# An antibody Fv against the ascorbate-specific phosphotransferase enzyme IIB component

The target is the ascorbate-specific phosphotransferase enzyme IIB component: MNILCVCGNGIGTSVLLKVNVESVAADLGIDVNVTTSDAGSAKGTANMNDLVLTSAELAPELEGTTTPVEVITNFMDTDEIKSVLEKYAD

The starting Fv, with VH and VL each numbered sequentially: VH: QVQLVQSGAEVKKPGASVKVSCKASGYDFTDYYLHWVRQAPGQGLEWMGRINPKNGAAKYAPRLQDRVTMTRDTSTSTVYMELSSLRSEDTAVYYCARFKPRPGSYWGQGTTVTVSS VL: DVVMTQSPLSLPVTLGQPASISCKSSQSLSRREGRALLNWFQQRPGQSPRRLIYWMSVRDSGVPDRFSGSGSGTDFTLKISRVEAEDVGVYYCMQSEQLPRTFGQGTRLEIK

In silico complex, binder last:
Amino acid sequence: MNILCVCGNGIGTSVLLKVNVESVAADLGIDVNVTTSDAGSAKGTANMNDLVLTSAELAPELEGTTTPVEVITNFMDTDEIKSVLEKYAD
Amino acid sequence: QVQLVQSGAEVKKPGASVKVSCKASGYDFTDYYLHWVRQAPGQGLEWMGRINPKNGAAKYAPRLQDRVTMTRDTSTSTVYMELSSLRSEDTAVYYCARFKPRPGSYWGQGTTVTVSS
Amino acid sequence: DVVMTQSPLSLPVTLGQPASISCKSSQSLSRREGRALLNWFQQRPGQSPRRLIYWMSVRDSGVPDRFSGSGSGTDFTLKISRVEAEDVGVYYCMQSEQLPRTFGQGTRLEIK
């Protein structure tokens, strides 16, 4: 499953979400390929992915995207991330 | 080529169990969930559940979860669906399927299970 | 459970004419961004189902461009721009937003 993580400012928040997504996916037994993008680049690549994860602040910048976009409210909340990933685990 | 090949037709009495197999080929068996969907004669489709072949974790439709068990054997690339305490309303064609958007979707040929006294 | 309701249940169509099938969900499948997790399946007589459309509007591999999907909220539509003889069968919508996955009751398309 190809996942795009779209984060705003600071490379650290993108890496944090990516690492937590990869960890939760491993616990679920789901193979993922996680990439990160800033909001400015995300529209150009979002539709090449199976899922886009972002914040509520940035979600509007992905308007018109065909690929499903899910908002993660707390990038440290592995239970939130788990519930989202299980929806797309097919 | 991706293929899902199911076991043959079964005739059962009420109260018995049935175990249907689905052998996958043409892809890495552990990379995709397998789903089971059934179709009673002249009726629509009913989702029964799914299994992750990598770890054997399964989720079932609440209507069936007391009676259905899904398992897999990674050495033979095969998923099994077992339905217990069979009733006449369980008479159906049972399909295994792979739904992931990319690459495409694939269905087994179906297995007819007939429950009659 | 999300209930999916299709209409019409029976759809006689003249060859070469358009067809339209409605699917309504009991709960909104809308997303702020991206497409709803709404699928369309075709089952030809005597065959296993096959997926036509996923993410509401994306055609699956090998599906002719005369098939299109659209919708929002609770209302979704499958359209066939020009019905061909090979399109005879039963069409199902299915939601993937929640477990259990749930299908509509089906729409039988026939050539009149």
């Amino acid at each position: 499953m190809n996942i795009l993580c779209v984060c705003g400012n600071g490379i650290g928040t993108s890496v944090l979400l990516k690492v937590n997504v990869e960890s939760v996916a491993a616990d679920l037994g789901i193979d993922v390929n996680v990439t990160t993008s800033d909001a400015g680049s995300a529209k150009g690549t979002a539709n090449m992915n199976d899922l886009v994860l972002t914040s509520a602040e940035l979600a509007p910048e992905l308007e018109g995207t065909t690929t499903p976009v899910e908002v993660i409210t707390n990038f440290m909340d592995t239970d939130e991330i788990k519930s989202v990933l299980e929806k797309y685990a097919d | 080529q991706v293929q899902l090949v199911q076991s043959g037709a079964e005739v059962k009495k009420p109260g018995a169990s049935v175990k249907v197999s689905c052998k996958a080929s043409g892809y890495d068996f552990t990379d995709y969930y397998l789903h089971w969907v059934r179709q009673a004669p002249g009726q629509g489709l009913e989702w029964m559940g799914r299994i992750n072949p990598k770890n054997g974790a399964a989720k079932y439709a609440p209507r069936l979860q007391d009676r259905v068990t899904m398992t897999r054997d990674t050495s033979t690339s095969t998923v099994y669906m077992e339905l217990s305490s069979l009733r006449s309303e369980d008479t159906a064609v049972y399909y295994c399927a792979r739904f992931k958007p990319r690459p495409g979707s694939y269905w087994g040929q179906g297995t007819t299970v007939t429950v009659s006294s | 459970d999300v209930v999916m309701t299709q209409s019409p249940l029976s759809l006689p169509v003249t060859l070469g004419q358009p067809a339209s099938i409605s699917c309504k969900s009991s709960q909104s499948l809308s997303r702020r961004e991206g497409r709803a997790l709404l699928n369309w399946f075709q089952q030809r007589p005597g065959q296993s189902p096959r997926r036509l459309i996923y993410w509401m509007s994306v055609r699956d591999s090998g599906v002719p461009d005369r098939f299109s999907g659209s919708g929002s909220g609770t209302d979704f539509t499958l359209k066939i721009s020009r019905v061909e003889a090979e399109d005879v069968g039963v069409y199902y919508c299915m939601q993937s937003e929640q477990l259990p996955r749930t299908f509509g009751q089906g729409t039988r398309l026939e050539i009149k």

All structures and binding outcomes here are a model's predictions, and none comes from an experiment.

## The VL loops around target Pro68

The first variant carries VL W55M, and predicted affinity falls relative to the starting design. In CDR-L2, Trp55 rests against the target's Asp50 and the loop formed by Thr66, Thr67 and Pro68. With methionine there, the model cannot place the Fv with confidence, so there are no new contacts to compare. A thin, flexible side chain is probably a poor substitute for the broad, rigid indole ring. The starting design remains the running best.

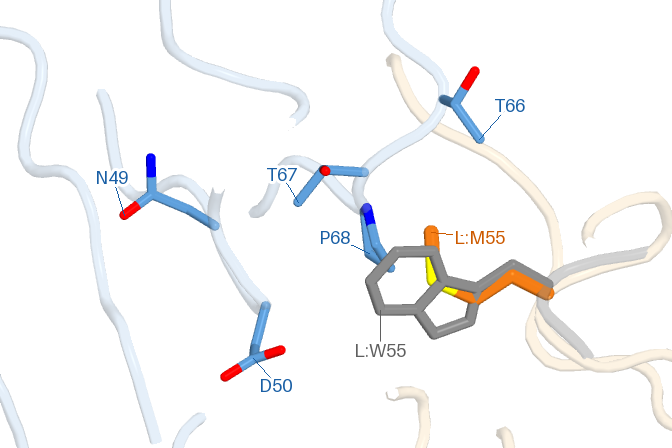
VL W55M laid onto the earlier pose near target Asp50, Thr66 and Pro68, with the old side chain gray, the new one orange and target residues blue. Here and below, any dashes link polar atoms that lie close in one sampled model; the text counts only contacts that most of the models share.

VL R31V, in CDR-L1, is predicted to boost binding. Arg31 forms a salt bridge with target Glu70 and a hydrogen bond with target Tyr88, but it also brings its positive charge close to target Lys87. Valine gives up these interactions and lies against the target strand at Val69 and Glu70. Elsewhere, VL Glu97 gains packing against target Lys87, while VH Arg50 loses its bond to the backbone of target Ala89 and VL Glu33 leaves target Ala59. Removing a bulky cation beside a lysine may be worth more than the salt bridge it costs. This variant becomes the running best.

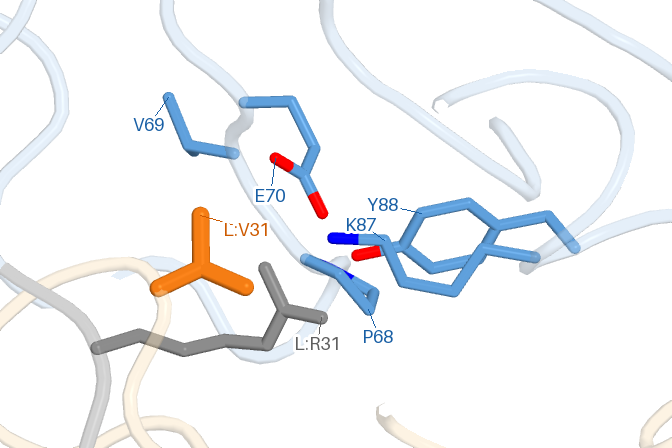
VL R31V with target Val69, Glu70, Lys87 and Tyr88.

## CDR-L3 and the flanking loops

With VL R101Y, the Fv is far less likely to bind, by the model. Arg101 in CDR-L3 donates a hydrogen bond to the backbone of target Lys87 and pairs with target Asp90, the last residue of the sequence. The tyrosine variant yields no reliable complex. Tyrosine is large and can form hydrogen bonds, but it cannot balance a carboxylate's charge, which is a likely reason for the loss.

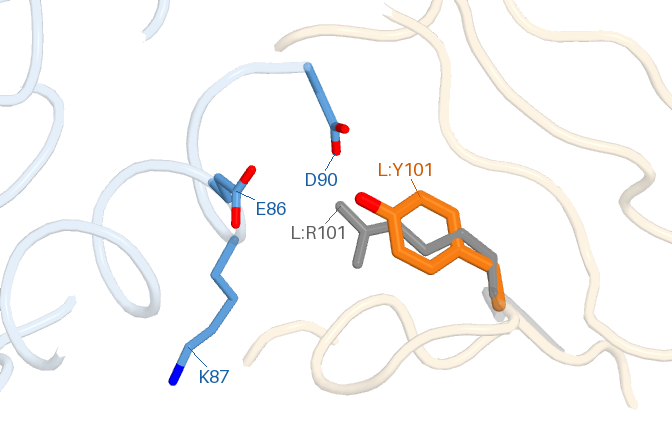
VL R101Y superimposed on the earlier pose, beside target Glu86, Lys87 and Asp90.

The next variant combines VH K54R with VL V31R, and its predicted affinity falls. In CDR-H2, Lys54 touches target Gly29 and forms a salt bridge with target Asp31. Arginine stays against Gly29 and bonds to its backbone, but lacks the salt bridge. Meanwhile, VL Arg31 recovers its interactions with target Glu70 and Tyr88, along with its closeness to Lys87, and VL Glu97 no longer packs against that lysine. The reversion could account for the decline, given the earlier comparison at VL 31, so the effect of K54R itself is unknown.

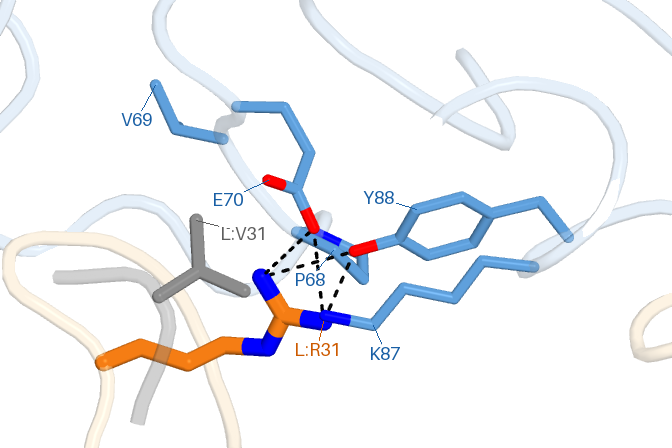
VL V31R, one mutation of the pair, with target Glu70, Lys87 and Tyr88.

VL R101E is predicted to diminish binding greatly. Glutamate removes the arginine's hydrogen bond to the backbone of target Lys87 and its salt bridge with target Asp90, and the model finds no convincing arrangement of the partners. In the old geometry, one acid would face another. Together with the tyrosine result, this suggests that the position needs a positive charge.

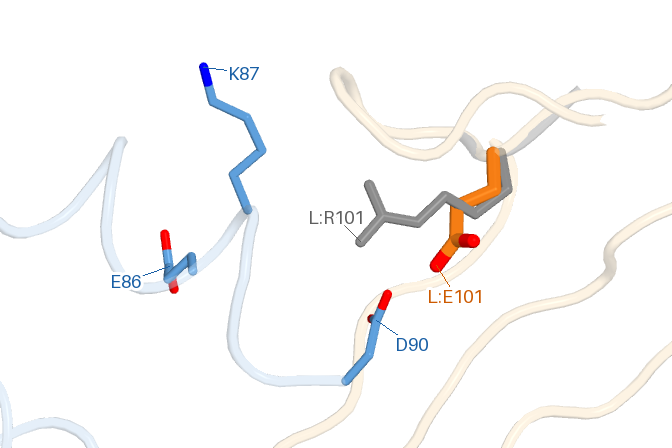
VL R101E laid onto the earlier pose, near target Lys87 and Asp90.

## Side-chain size in CDR-L1, CDR-L2 and CDR-H2

When VL V31Q and VL W55Q are made together, predicted affinity falls steeply. In the running best, Val31 meets target Val69 and Glu70, while Trp55 covers target Asp50, Thr67 and Pro68. Both hydrophobic side chains become flexible amides, and the binding geometry turns uncertain. Loss of the indole is a plausible contributor, since methionine also fares worse there, but the two effects cannot be separated.

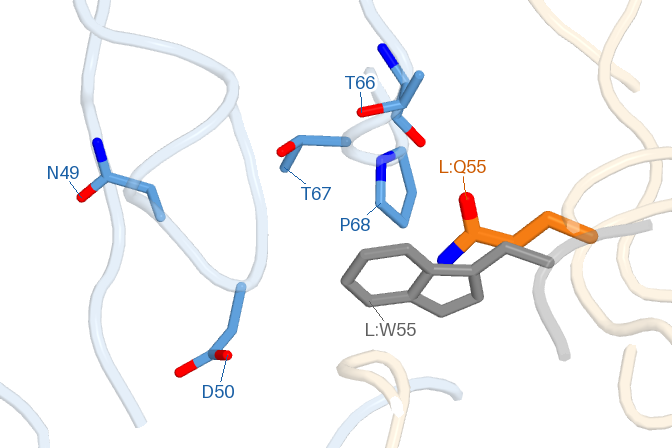
VL W55Q, one mutation of the pair, with target Asp50, Thr67 and Pro68.

VL V31T leaves predicted affinity about the same. Threonine has valine's branched shape, with a hydroxyl in place of a methyl group. It loses the packing against target Val69 and Glu70 and only grazes target Pro68 and Tyr88. Since that costs so little, valine's advantage over arginine probably comes more from being small and uncharged than from its own contacts. The running best keeps Val31.

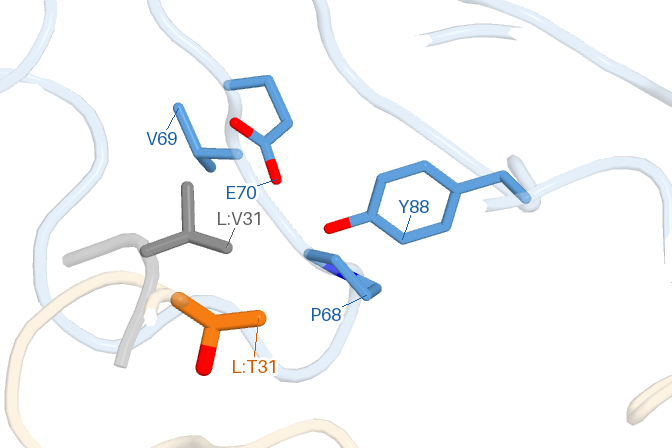
VL V31T among target Pro68, Val69, Glu70 and Tyr88.

In CDR-H2, VH N55S makes the design much less likely to bind, by the model. Asn55 forms a hydrogen bond with the backbone of target Leu28, at the end of a helix. Serine makes no lasting contact with the target, and across the interface VL Glu97 loses its packing against target Lys87. Serine is polar too, but it appears too short to reach. A backbone partner has little freedom to move closer, so the length of the side chain can matter a great deal.

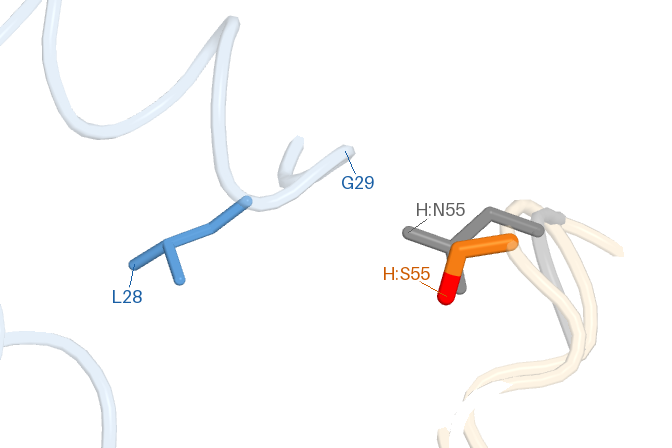
VH N55S beside target Leu28 and Gly29.

Pairing VL V31F with VL R35L causes a large fall in predicted affinity. Both positions lie in CDR-L1, where Val31 sits against target Val69 and Glu70, and Arg35 bonds to the backbone of target Thr65 while leaning on Thr66. No dependable structure emerges for the pair. Phenylalanine may crowd a site that suits valine and threonine, and leucine cannot make arginine's side-chain hydrogen bond, but neither mutation can be blamed alone.

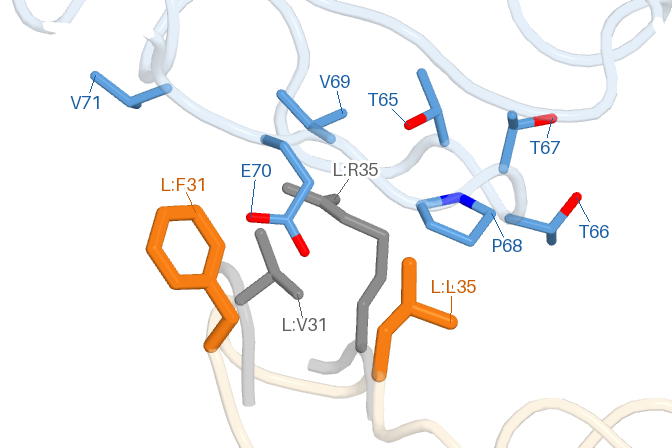
VL V31F and VL R35L along the target segment from Thr65 to Val71.

## Arginines facing the target's loops

VH R102S is predicted to diminish binding sharply. From CDR-H3, Arg102 reaches a target loop, where it bonds to the backbone of Asn49 and forms a salt bridge with Asp50. With serine, the model does not settle on a binding mode. Serine has neither the reach nor the charge of arginine, and either loss could matter.

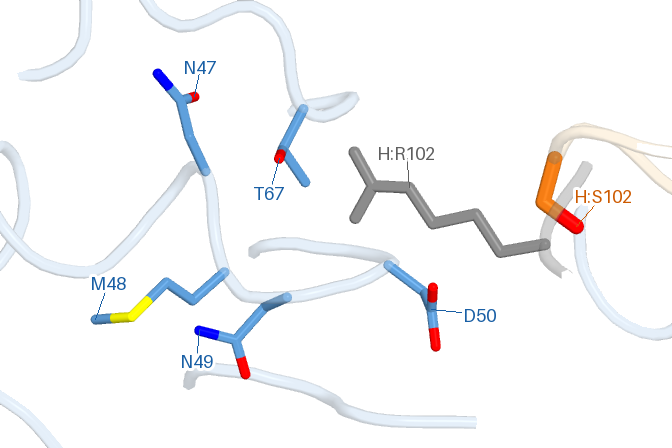
VH R102S with target Asn47, Asn49 and Asp50.

Predicted affinity falls a long way with VH R50E. This CDR-H2 arginine bonds to the backbone of target Glu86 and, like VL Arg101, pairs with target Asp90. The variant cannot be positioned reliably. The likely cause is that glutamate replaces attraction with repulsion at the target's acidic end, and VL Arg101 is apparently unable to compensate.

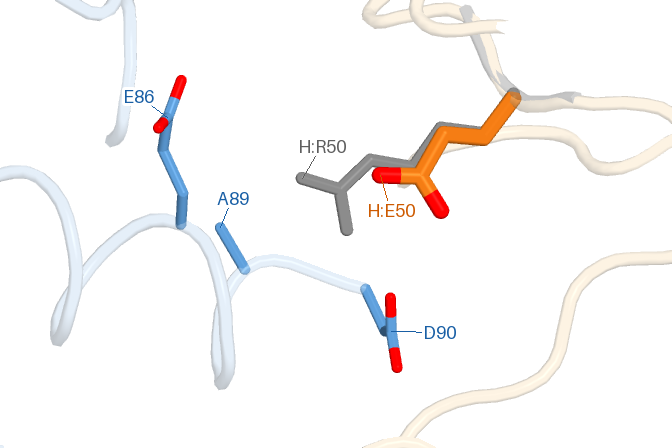
VH R50E overlaid on the earlier pose, near target Glu86, Ala89 and Asp90.

By the model, VL R35E leaves the Fv far less likely to bind. Arg35 contacts target Thr65 and Thr66 without forming a salt bridge, and the glutamate variant gives no trustworthy complex, so the contacts do not fully explain the size of the drop. One possibility is that another negative charge, close to VL Glu33, is poorly tolerated against this acidic target. A charge reversal does not show that arginine itself is required.

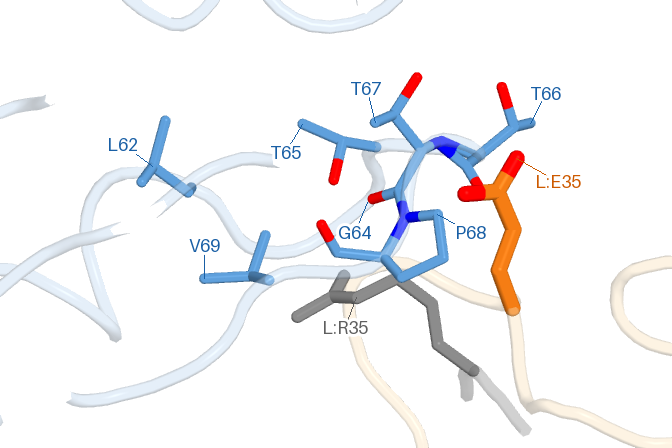
VL R35E laid onto the earlier pose, beside target Thr65, Thr66 and Pro68.

A variant with VH R102Y and VL L37F has much lower predicted affinity. Tyrosine replaces the arginine that engages target Asn49 and Asp50, while phenylalanine replaces a CDR-L1 leucine nestled against target Lys87 and Tyr88. Where the rings would sit is unresolved, because the modelled complex is uncertain. The serine result suggests that losing Arg102 could be enough, so little can be concluded about Phe37. The running best still differs from the start only by VL R31V.

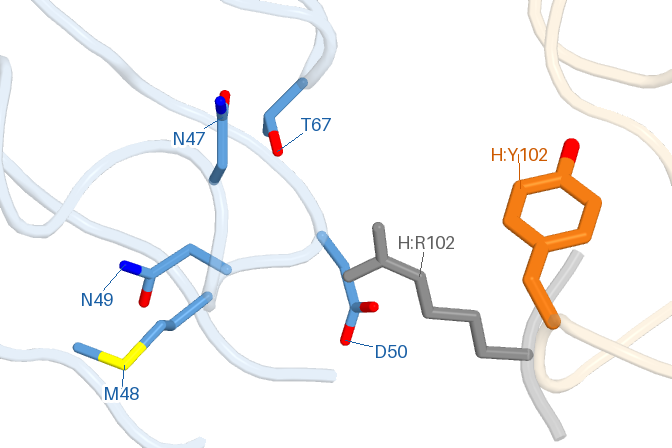
VH R102Y, one mutation of the pair, superimposed on the earlier pose near target Asn49 and Asp50.

## CDR-L1 along the target backbone, and CDR-H3

With VL E33N, predicted affinity rises. Glu33 only brushes target Glu63, itself an acid. Asparagine forms hydrogen bonds with the target backbone at Thr65, Thr67 and Val69 and with the Thr65 side chain, and it fits against Pro68 and Val69. Its neighbour, VL Arg32, also gains a backbone-to-backbone hydrogen bond with target Val69. A short, neutral amide can both donate and accept hydrogen bonds, which probably lets CDR-L1 settle against this exposed backbone. The mutation joins R31V in the running best.

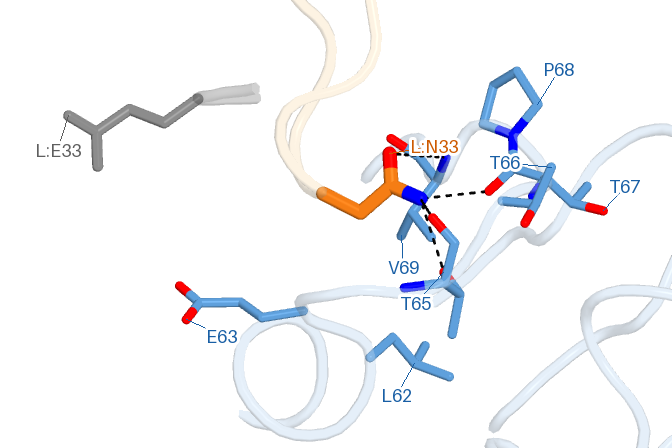
VL E33N with target Thr65, Thr67, Pro68 and Val69, the old binder laid onto the new pose.

Together, VH K100R and VL R35V are predicted to boost binding. In CDR-H3, Lys100 makes only glancing contact with target Asp50 and Asp90, whereas arginine bonds to the backbone of target Ala89 and Asp90. In CDR-L1, Val35 gives up arginine's hydrogen bonds to the backbone of target Thr65 and Thr66, keeps the packing against Thr66 and adds Pro68. The broad guanidinium group may suit the backbone oxygens, and valine may suit the nonpolar proline ring, but neither is tested alone. Both mutations pass into the running best.

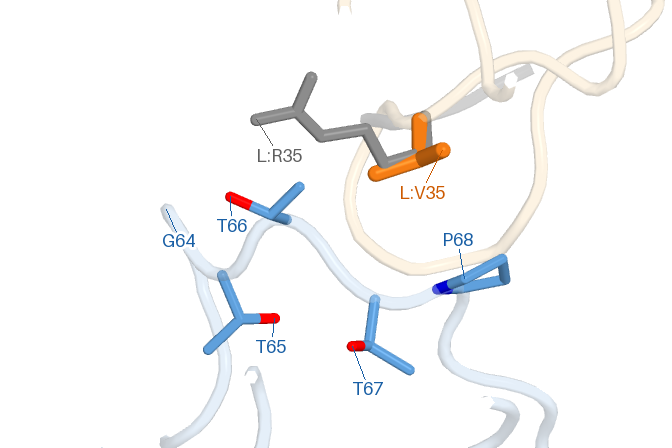
VL R35V, one mutation of the pair, beside target Thr65, Thr66 and Pro68.

## VH positions in CDR-H3 and CDR-H1

Predicted affinity holds about steady with VH F99L. Phe99 in CDR-H3 makes marginal contact with target Asp90, and leucine has no persistent contact at all. The aromatic ring seems to contribute little that a smaller hydrophobic side chain cannot. The running best retains Phe99.

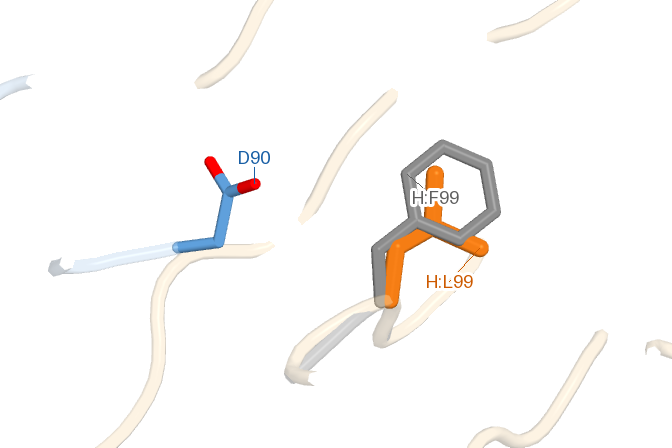
VH F99L near target Asp90.

VH D28T, in CDR-H1, leaves the design about as likely to bind, by the model. Neither aspartate nor threonine engages the target consistently. Nearby, VH Asp31 comes to rest against the target's own Asp31, with no evident effect on the outcome. Position 28 is probably too far from the target for its charge to matter, and the mutation is not carried forward.

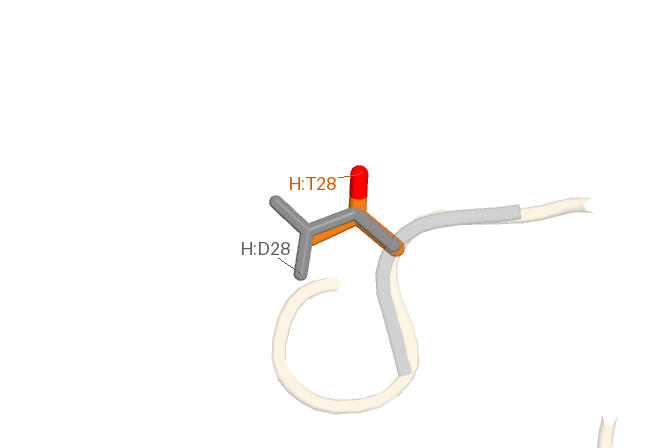
VH D28T, with no target residue close enough to be drawn.

## The whole interface

The best design overall carries VH K100R and VL R31V, E33N and R35V. Its predicted affinity is far above that of the start, and its interface is modelled with confidence.

Its sequences are: VH: QVQLVQSGAEVKKPGASVKVSCKASGYDFTDYYLHWVRQAPGQGLEWMGRINPKNGAAKYAPRLQDRVTMTRDTSTSTVYMELSSLRSEDTAVYYCARFRPRPGSYWGQGTTVTVSS VL: DVVMTQSPLSLPVTLGQPASISCKSSQSLSVRNGVALLNWFQQRPGQSPRRLIYWMSVRDSGVPDRFSGSGSGTDFTLKISRVEAEDVGVYYCMQSEQLPRTFGQGTRLEIK

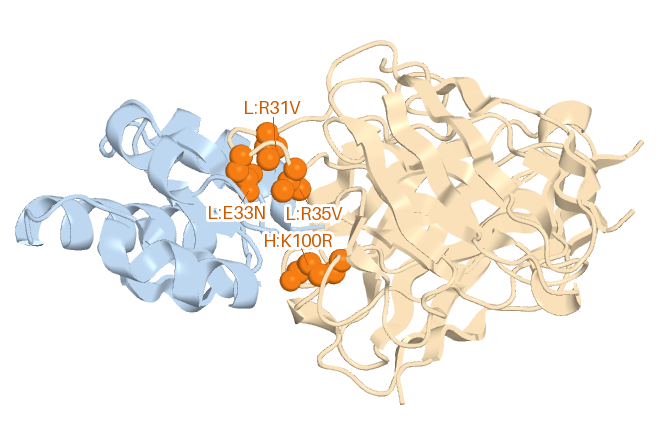
The final complex, with the target pale blue, the binder pale orange and the side chains that differ from the start as orange spheres.

The predictions favor a binder that surrounds the target's Asp90 with positive charge and hydrogen-bond donors. VH Arg50 and VL Arg101 form salt bridges with it, VH Arg100 bonds to its backbone, and VH His35 and Tyr33 add a hydrogen bond and packing, respectively. Nearby, VH Lys59 pairs with target Glu86 and VL Glu97 with target Lys87, although no variant tests those positions.

They also favor polar side chains that can reach exposed target backbone: VH Asn55 at Leu28, VL Asn33 along the stretch from Thr65 to Val69, and VH Arg102 at Asn47 and Asn49. Arg102 lacks its earlier salt bridge in the final model, so its reach may matter as much as its charge. Around target Pro68, the favored surface is hydrophobic, with the broad ring of VL Trp55, the aliphatic VL Leu37 and Val35, and a small, uncharged residue at VL 31.

The changes to avoid, by these predictions, are acids at VH 50, VL 35 or VL 101, a return to glutamate at VL 33 or arginine at VL 31, a shorter side chain at VH 55, and the loss of VL Trp55, VL Arg101 or VH Arg102.